# Binder design notes: a three-sided grip on a phage tail assembly protein

## The starting design and how it sat

The target was a phage tail assembly protein from bacteria, possibly one domain of a longer chain. These notes follow a small helical binder of 83 residues through a series of substitutions, each made on the best design so far, called the template.

Target sequence: MEKITLEYPVEIDGQNYGELSMRRPVLRDMLIAEQKGGSDLKKESVTFSNLCEVTPEIIQALDMKDYKKLQAVYSGFLS

Starting binder sequence: MSKVLRYNKKLIKALKSGDEKGAQKMRKKLVKAVREAKKAGDKKEMKEAKEAVKELEKVHEEAEPEMKPYAGQTINEVKHILA

A model of the two together, with the target as the first chain:
């Protein structure tokens, strides 16, 4: 588990999200995203939703600076 | 049936059937009902919310991968409200 502190917290339905936690991906996570289809960005966001255990609504509401933090953490697991 | 029990039952049905839109709708209603119960000091619904978390943890374990985030986010949010 790697923690990602959000510079721009997300507030949805009265709940404030200032931090996300991402687990290490396994191949099945990639296969699930491929089955969902859509653009590369869509599939990536689905992967992050699964790895962080939050719904797509939360991921879609992220500031792009924070989304890039998720991308960096994900890439770090693969390196 | 209280709101907590009713919405949790519908959420579980959506989770088991792979209904993402239904799960999102019902989880939002469930979380709102738990927040209202906590604010009102409704001990019966707060106890029901604790039981709902236990039930959702079992459902989360068995849920299809694409449905797990709907269960997981709900579990975490309800636990946070009840803490």
């Amino acid at each position: 588990m790697e923690k990602i502190t959000l510079e721009y917290p997300v507030e949805i339905d009265g709940q404030n999200y200032g931090e996300l936690s991402m687990r290490r991906p396994v191949l099945r996570d990639m296969l699930i995203a491929e089955q969902k289809g859509g653009s590369d960005l869509k599939k990536e966001s689905v992967t992050f939703s699964n790895l962080c255990e939050v719904t797509p609504e939360i991921i879609q509401a992220l500031d792009m600076k924070d989304y890039k933090k998720l991308q960096a953490v994900y890439s770090g697991f693969l390196s | 049936m209280s709101k907590v029990l009713r919405y949790n039952k519908k959420l579980i049905k959506a989770l088991k059937s792979g209904d993402e839109k239904g799960a999102q709708k019902m989880r939002k209603k469930l979380v709102k009902a738990v927040r209202e119960a906590k604010k009102a000091g409704d001990k019966k619904e707060m106890k029901e919310a604790k039981e709902a978390v236990k039930e959702l943890e079992k459902v989360h374990e068995e849920a299809e991968p694409e449905m797990k985030p709907y269960a997981g986010q709900t579990i975490n949010e309800v636990k946070h409200i009840l803490a």

Both the structures and the effects described here were computed, not measured, and real binding may differ.

In the starting model, the binder met the target mainly through helix 2 and helix 4. On helix 2, the binder's Glu20 formed a salt bridge with target Lys36, and Gln24 hydrogen-bonded to target Glu57. Binder Lys28 sat between two target acids, Asp13 and Glu57, and paired with both. Binder Arg35 hydrogen-bonded through its side chain to the backbone of target Asp13, and also to Gln15. From helix 3, binder His60 reached target Glu53.

Helix 4 supplied most of the packing. Binder Pro65 rested on target Ile32, Pro69 covered Asn50, Glu53 and Val54, and Tyr70 lay against Thr55 and Pro56. Binder Gln73 combined hydrogen bonds to target Tyr17 and Thr55 with packing there and on Val54. Near the end of the helix, binder Glu77 hydrogen-bonded to target Tyr17 and packed on it and on Gln15.

## Helix 4 over the Glu53 to Thr55 loop

The first design carried Gly72Ala, in helix 4. It was predicted to strengthen binding, and it became the template. Glycine had only grazed target Glu53, whereas alanine packed against it. The extra methyl group may have filled a little space there. Elsewhere, binder Arg27 gained salt bridges with target Asp13 and Glu57, while binder Gln73 lost its packing on Val54.

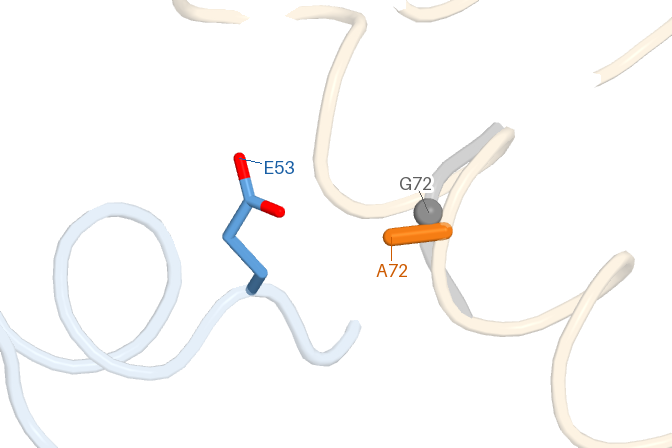
Close-up of Gly72Ala, with the old side chain in gray, the new one in orange and target Glu53 in blue. Only one of the repeated predictions is pictured each time, with dashes for its possible hydrogen bonds; some don't hold up in repeat predictions, and the text doesn't count them.

The next design paired Arg27Glu/Pro69Ala, one substitution on helix 2 and one on helix 4. It was computed to be strongly unfavorable, so the template stayed as it was. Arg27 had paired with target Asp13 and Glu57; glutamate put a negative charge close to Asp13, where repulsion is a likely cost. Alanine at 69 kept the packing on target Glu53 and Val54 but lost Asn50. Binder Glu66 gained a salt bridge with Lys36, and binder Gln24 lost its hydrogen bond to Glu57. The two substitutions were not separated, so the blame cannot be divided.

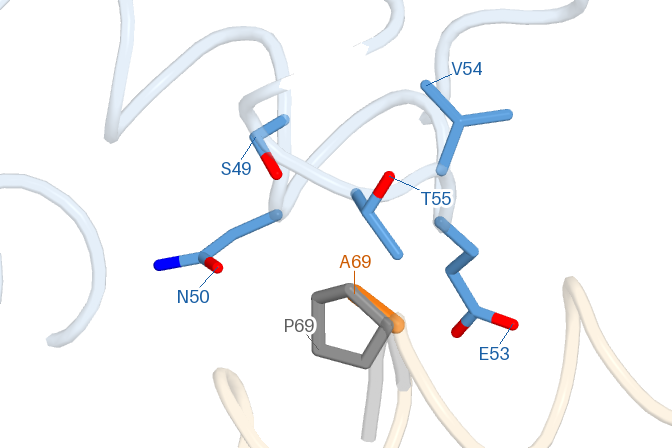
Close-up of Pro69Ala, with target Ser49, Asn50, Glu53, Val54 and Thr55 drawn.

Glu66Asp/Gln73Val followed, both on helix 4. This design was more likely to bind, by the model, and replaced the template. Glu66 had made only loose contact with target Ile32, Lys36 and Asn50; aspartate packed on Ile32 and Lys36 and formed a salt bridge with Lys36. At 73, glutamine's hydrogen bonds to target Tyr17 and Thr55 gave way to valine packing on Val54 and Thr55. The new pairing of opposite charges at Lys36 may have helped, but the design does not show which substitution mattered. Around them, binder Glu64 gained a salt bridge with target Arg28 and binder Lys68 packed on Glu53, while Arg27 lost its link to Asp13.

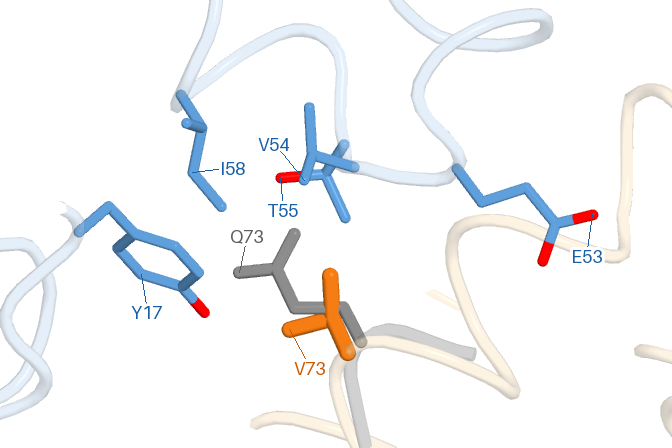
Close-up of Gln73Val, with target Tyr17, Glu53, Val54, Thr55 and Ile58 drawn.

Glu64Tyr changed a binder loop residue just ahead of helix 4. The calculation neither favored nor disfavored it, and the template was kept. Glutamate had held a salt bridge with target Arg28, and tyrosine found no lasting contact. That suggests the charge pair at this edge added little to the predicted binding.

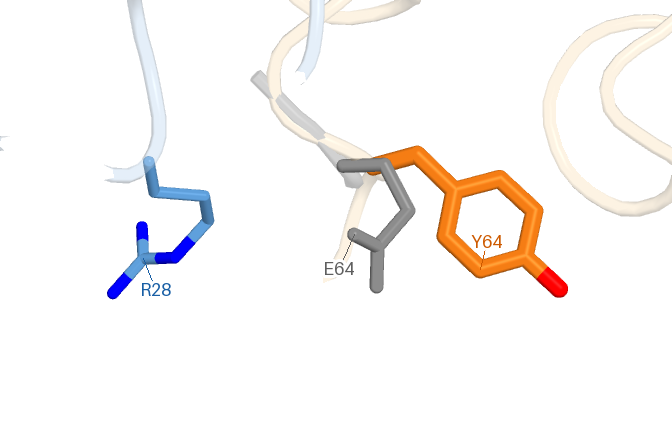
Close-up of Glu64Tyr, with target Arg28 drawn.

Tyr70Phe removed a single hydroxyl group from the middle of helix 4. Predicted binding was essentially unchanged, and the template stayed. Tyrosine had packed on target Thr55; phenylalanine did the same and also touched Pro56. The aromatic ring, rather than the hydroxyl, probably does the work here.

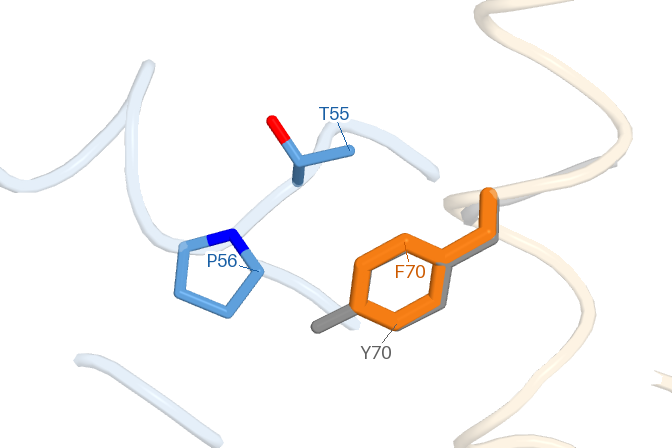
Close-up of Tyr70Phe, with target Thr55 and Pro56 drawn.

## Helix 2 beside Asp13 and Glu57, and helix 4 beside Lys36

Arg27Ile returned to helix 2. It was predicted to weaken binding greatly, and the template was kept. Arginine had formed a salt bridge with target Glu57, while isoleucine, which has no charge to offer an acid, made no steady contact. The disturbance spread: binder Lys28 lost its pairing with Glu57, Glu64 lost Arg28, and Lys68 came away from Glu53.

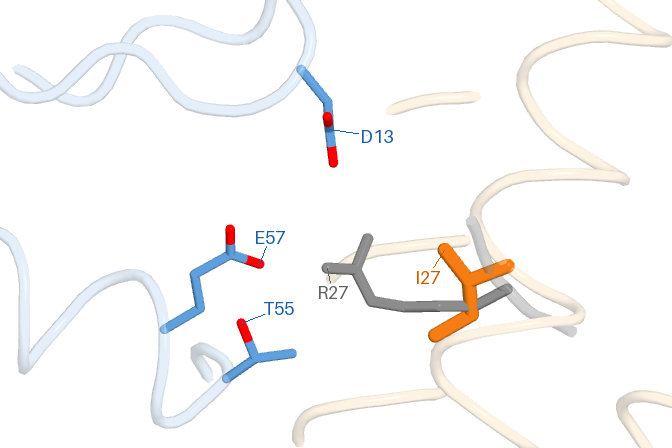
Close-up of Arg27Ile, with target Asp13, Thr55 and Glu57 drawn.

Asp66Asn/Ala72Val put two substitutions on helix 4. The design was much less likely to bind, by the model, and the template did not change. Asp66 had packed on target Ile32 and Lys36 and paired with the lysine. Asparagine, similar in size but neutral, kept only weak contact with that patch. Valine at 72 packed on target Glu53, which alanine had hardly met. Binder Glu77 also ended up near Asp13, acid beside acid. The lost charge at 66 is a plausible cause, though the larger residue at 72 could have contributed.

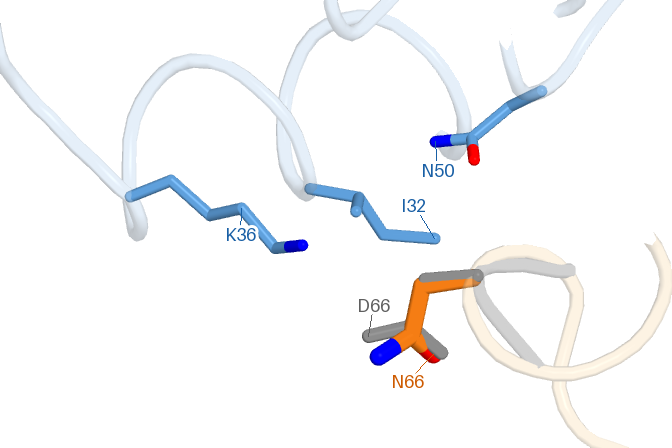
Close-up of Asp66Asn, with target Ile32, Lys36 and Asn50 drawn.

Asp66Ala tested position 66 alone. It was computed to be unfavorable, and the template stayed. The salt bridge with target Lys36 vanished, and alanine only skimmed Ile32 and Asn50; binder Lys68 also lost its packing on Glu53. With nothing else substituted, this design gives a clearer sign that the acid at 66 matters, probably through its charge.

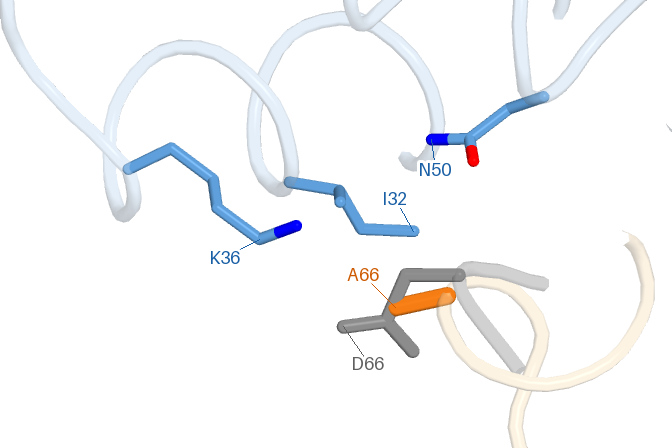
Close-up of Asp66Ala, with target Ile32, Lys36 and Asn50 drawn.

Lys28Ala/Glu77Arg joined a substitution on helix 2 to one near the end of helix 4. The calculation strongly disfavored it, leaving the template in place. Lys28 had paired with target Asp13 and Glu57, and alanine touched neither. Glu77 had packed on target Gln15 and hydrogen-bonded to Tyr17. Arginine instead packed on Asp13 and Gln15, and its side chain hydrogen-bonded to the backbone of Ile12 and Asp13. Those new contacts did not make up for the losses. Removing the positive charge at 28 probably hurt, but the share due to each substitution is unknown.

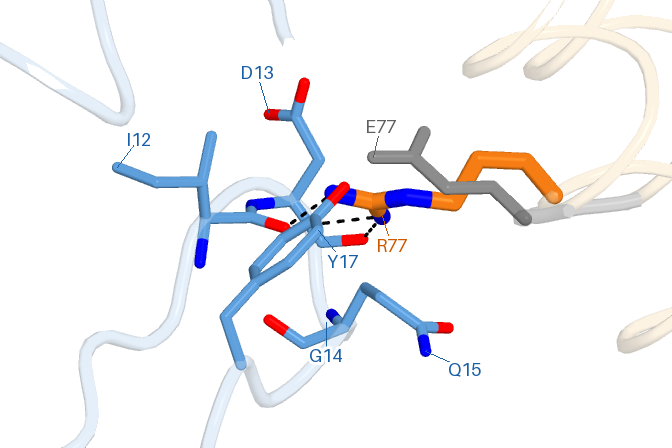
Close-up of Glu77Arg, with target Ile12, Asp13, Gly14, Gln15 and Tyr17 drawn.

Arg27Lys/Lys28Met altered two neighbors on helix 2. The design was predicted to bind less well, so the template was unchanged. Lysine at 27 formed salt bridges with target Asp13 and Glu57 and packed on Thr55, at least as much contact as arginine had made. Methionine at 28, by contrast, had no charge to pair with the same two acids and scarcely reached Asp13. The contacts point toward position 28, although this design alone cannot prove it.

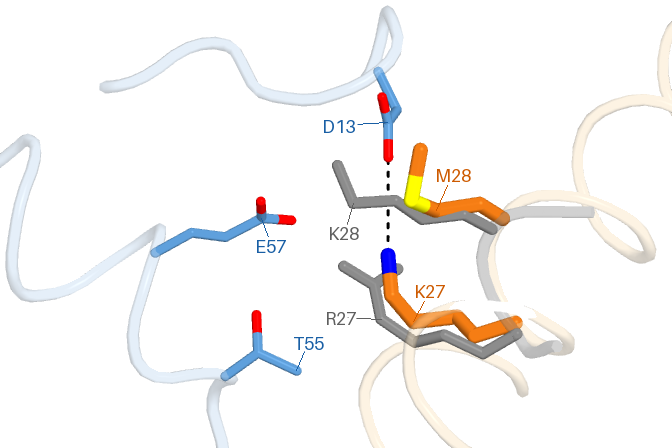
Close-up of Arg27Lys/Lys28Met, with target Asp13, Thr55 and Glu57 drawn.

Arg35Lys/Tyr70Phe combined a helix 2 substitution with one already seen on helix 4. By the model, this design was about as likely to bind as the template, which was retained. Lysine at 35 kept the side-chain hydrogen bond to the backbone of target Asp13, and phenylalanine at 70 again packed on Thr55 and Pro56. Keeping a positively charged, hydrogen-bonding side chain at 35 may explain why little changed.

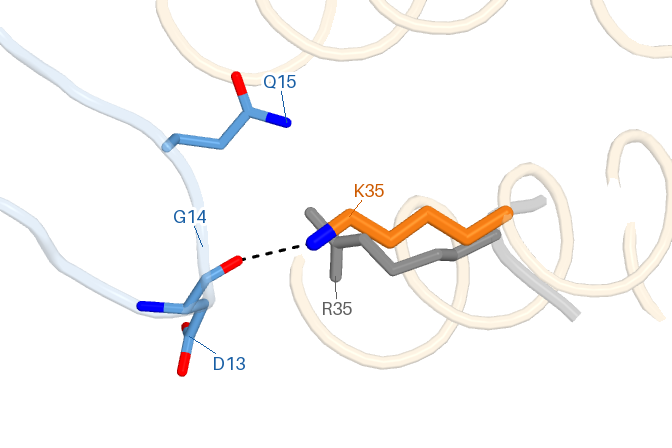
Close-up of Arg35Lys, with target Asp13, Gly14 and Gln15 drawn.

Lys28Tyr changed position 28 by itself. It was computed to be unfavorable, and the template remained. Tyrosine still packed on target Asp13, but both salt bridges, with Asp13 and with Glu57, were gone. An aromatic ring in contact with Asp13 was probably no substitute for a positive charge between two acids.

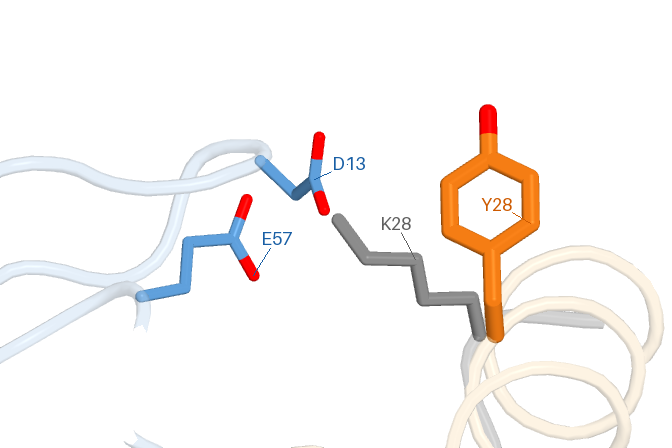
Close-up of Lys28Tyr, with target Asp13 and Glu57 drawn.

## Both helices across the target, from Ile32 to Tyr17

Ala72Lys/Val73Gln brought glutamine back at 73 and placed a lysine beside it. Binding was predicted to stay about level, and the template was not replaced. Lysine packed on target Glu53. Glutamine recovered its hydrogen bonds to Tyr17 and Thr55, but gave up valine's packing on Val54. Polar and nonpolar contacts may roughly offset each other at 73, though the lysine could be masking a difference.

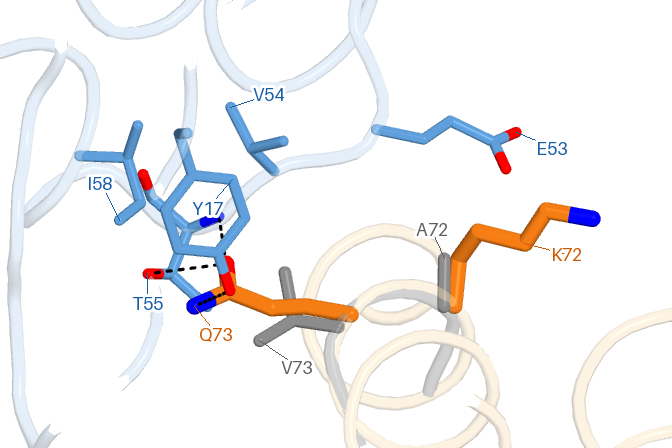
Close-up of Ala72Lys/Val73Gln, with target Tyr17, Glu53, Val54, Thr55 and Ile58 drawn.

Pro65Ile acted at the beginning of helix 4. The calculation favored it, and this design became the template. Proline had packed on target Ile32 alone; isoleucine covered Ile32 and also met Arg28 and Asn50. A larger nonpolar side chain probably suits the greasy surface of Ile32 and reaches more of its surroundings.

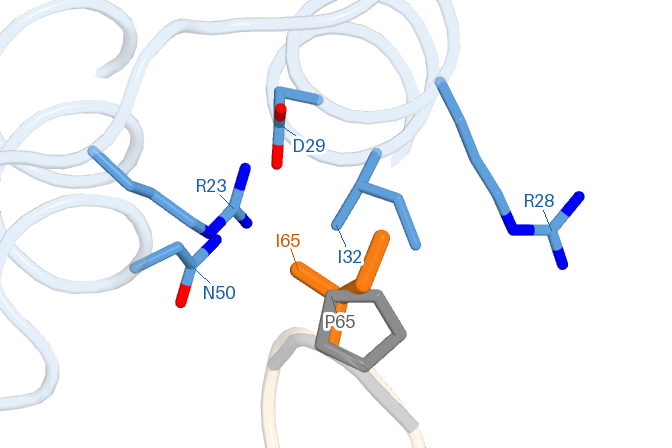
Close-up of Pro65Ile, with target Arg23, Arg28, Asp29, Ile32 and Asn50 drawn.

Arg27Tyr revisited position 27 in the new template. The calculation saw no real difference, so the template was kept. In this template, arginine had only brushed target Thr55 and Glu57, with no salt bridge to lose. Tyrosine packed on Thr55, so its ring may have compensated for the missing charge, which isoleucine had not done earlier.

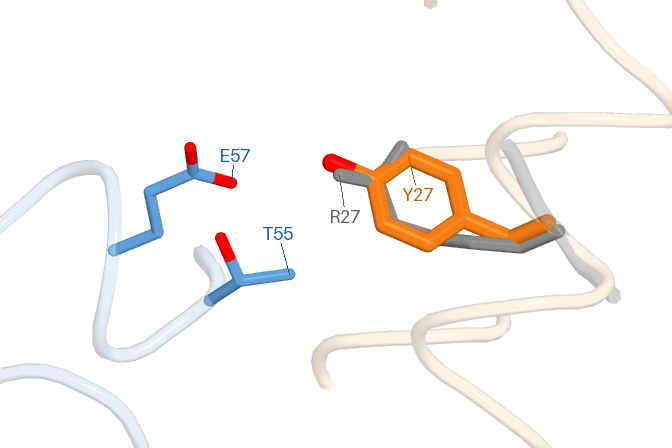
Close-up of Arg27Tyr, with target Thr55 and Glu57 drawn.

Tyr70Ile replaced the aromatic residue on helix 4 with a branched nonpolar one. It was predicted to weaken binding greatly, and the template stayed. Tyrosine had packed on target Thr55, and isoleucine hardly met it. Other contacts shifted too: binder Gln24 lost Glu57, Lys28 lost Asp13, and Glu77 lost Tyr17 and moved near Asp13, its like in charge. Since phenylalanine had been tolerated, the missing flat ring is the likeliest problem.

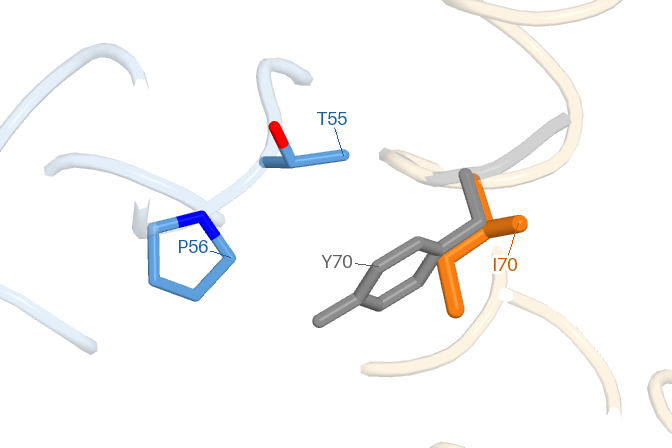
Close-up of Tyr70Ile, with target Thr55 and Pro56 drawn.

Tyr70Phe/Glu77Met made two substitutions on helix 4. The design was much less likely to bind, by the model, and the template was unchanged. No trustworthy placement of the binder emerged, so its new contacts cannot be read. In the template, Glu77 had hydrogen-bonded to target Tyr17 and packed on Gln15. Phenylalanine had been harmless in an earlier template, which shifts suspicion to methionine, a nonpolar residue that cannot replace glutamate's hydrogen bond.

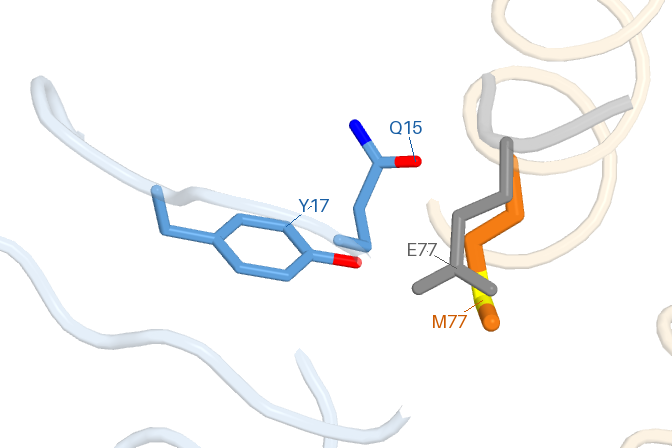
Close-up of Glu77Met, with the variant laid onto the earlier design's pose and target Gln15 and Tyr17 drawn.

Lys28Tyr/Lys68His combined a known helix 2 substitution with a new one on helix 4. It was computed to be strongly unfavorable, and the template stayed. Tyrosine again packed on target Asp13 without either salt bridge. Histidine at 68 exchanged lysine's packing on Glu53 for a hydrogen bond to the same residue, and binder Arg27 gained a salt bridge with Asp13. The loss of charge at 28 probably accounts for part of the drop; the effect of histidine remains unclear.

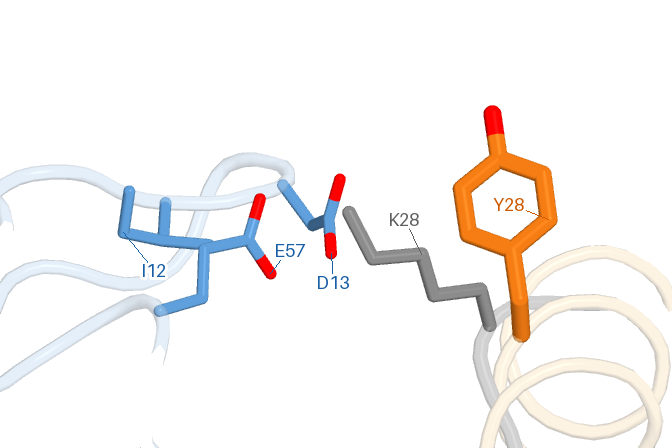
Close-up of Lys28Tyr, with target Ile12, Asp13 and Glu57 drawn.

Ile65Asp put an acid at the start of helix 4. It was predicted to weaken binding, and the template was kept. Isoleucine had packed on target Arg28, Ile32 and Asn50. Aspartate kept contact with Ile32 but lay close to Asp29, another negative charge. Lost nonpolar surface and like-charge repulsion both fit the result.

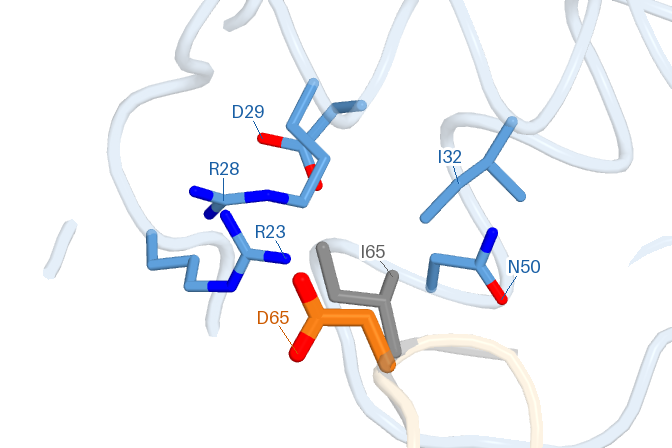
Close-up of Ile65Asp, with target Arg23, Arg28, Asp29, Ile32 and Asn50 drawn.

## The best design

The best design overall was the one that introduced Pro65Ile. It differed from the start by Pro65Ile/Glu66Asp/Gly72Ala/Gln73Val, all on helix 4, and was predicted to bind far better than the starting design.

Final binder sequence: MSKVLRYNKKLIKALKSGDEKGAQKMRKKLVKAVREAKKAGDKKEMKEAKEAVKELEKVHEEAEIDMKPYAAVTINEVKHILA

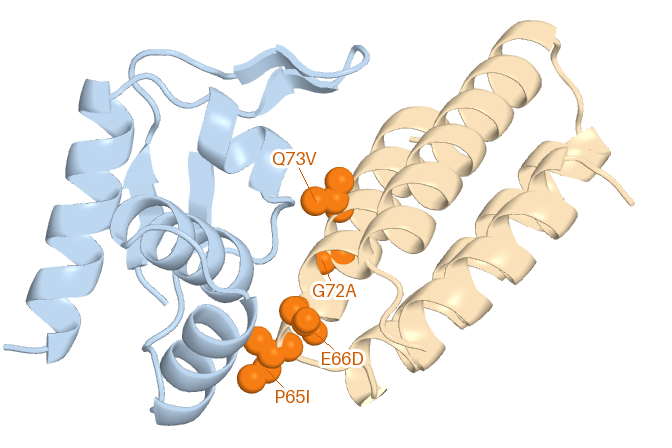
The whole final complex, with the target in pale blue, the binder in pale orange and the side chains that differ from the start as orange spheres.

## What this target wants from a binder

The predictions favor a positive charge at binder position 28, between target Asp13 and Glu57. Every design that lost Lys28 was disfavored, including the one that changed nothing else. Position 27 is more forgiving: tyrosine was tolerated where arginine had no salt bridge, but isoleucine was costly in an earlier template. Glutamate there looks risky beside Asp13, though it was tried only alongside another substitution. At 35, lysine appeared able to replace arginine.

On helix 4, the predictions favor a sizable nonpolar residue at 65, facing target Ile32, and an acid at 66, facing Lys36. Aspartate did poorly at 65, beside Asp29, and alanine did poorly at 66. Position 70 wants an aromatic ring over Thr55; tyrosine and phenylalanine were nearly equal, while isoleucine fared badly. Glutamate at 77, bonded to Tyr17, seems worth keeping, although both of its replacements were tested in pairs.

Alanine is a good choice over glycine at 72. Larger residues there, and the choice between valine and glutamine at 73, remain unsettled because those substitutions were always combined with others. The overall pattern is to match charges at Asp13, Glu57 and Lys36, keep nonpolar bulk over Ile32 and a ring over Thr55, and avoid placing acids near Asp13 or Asp29.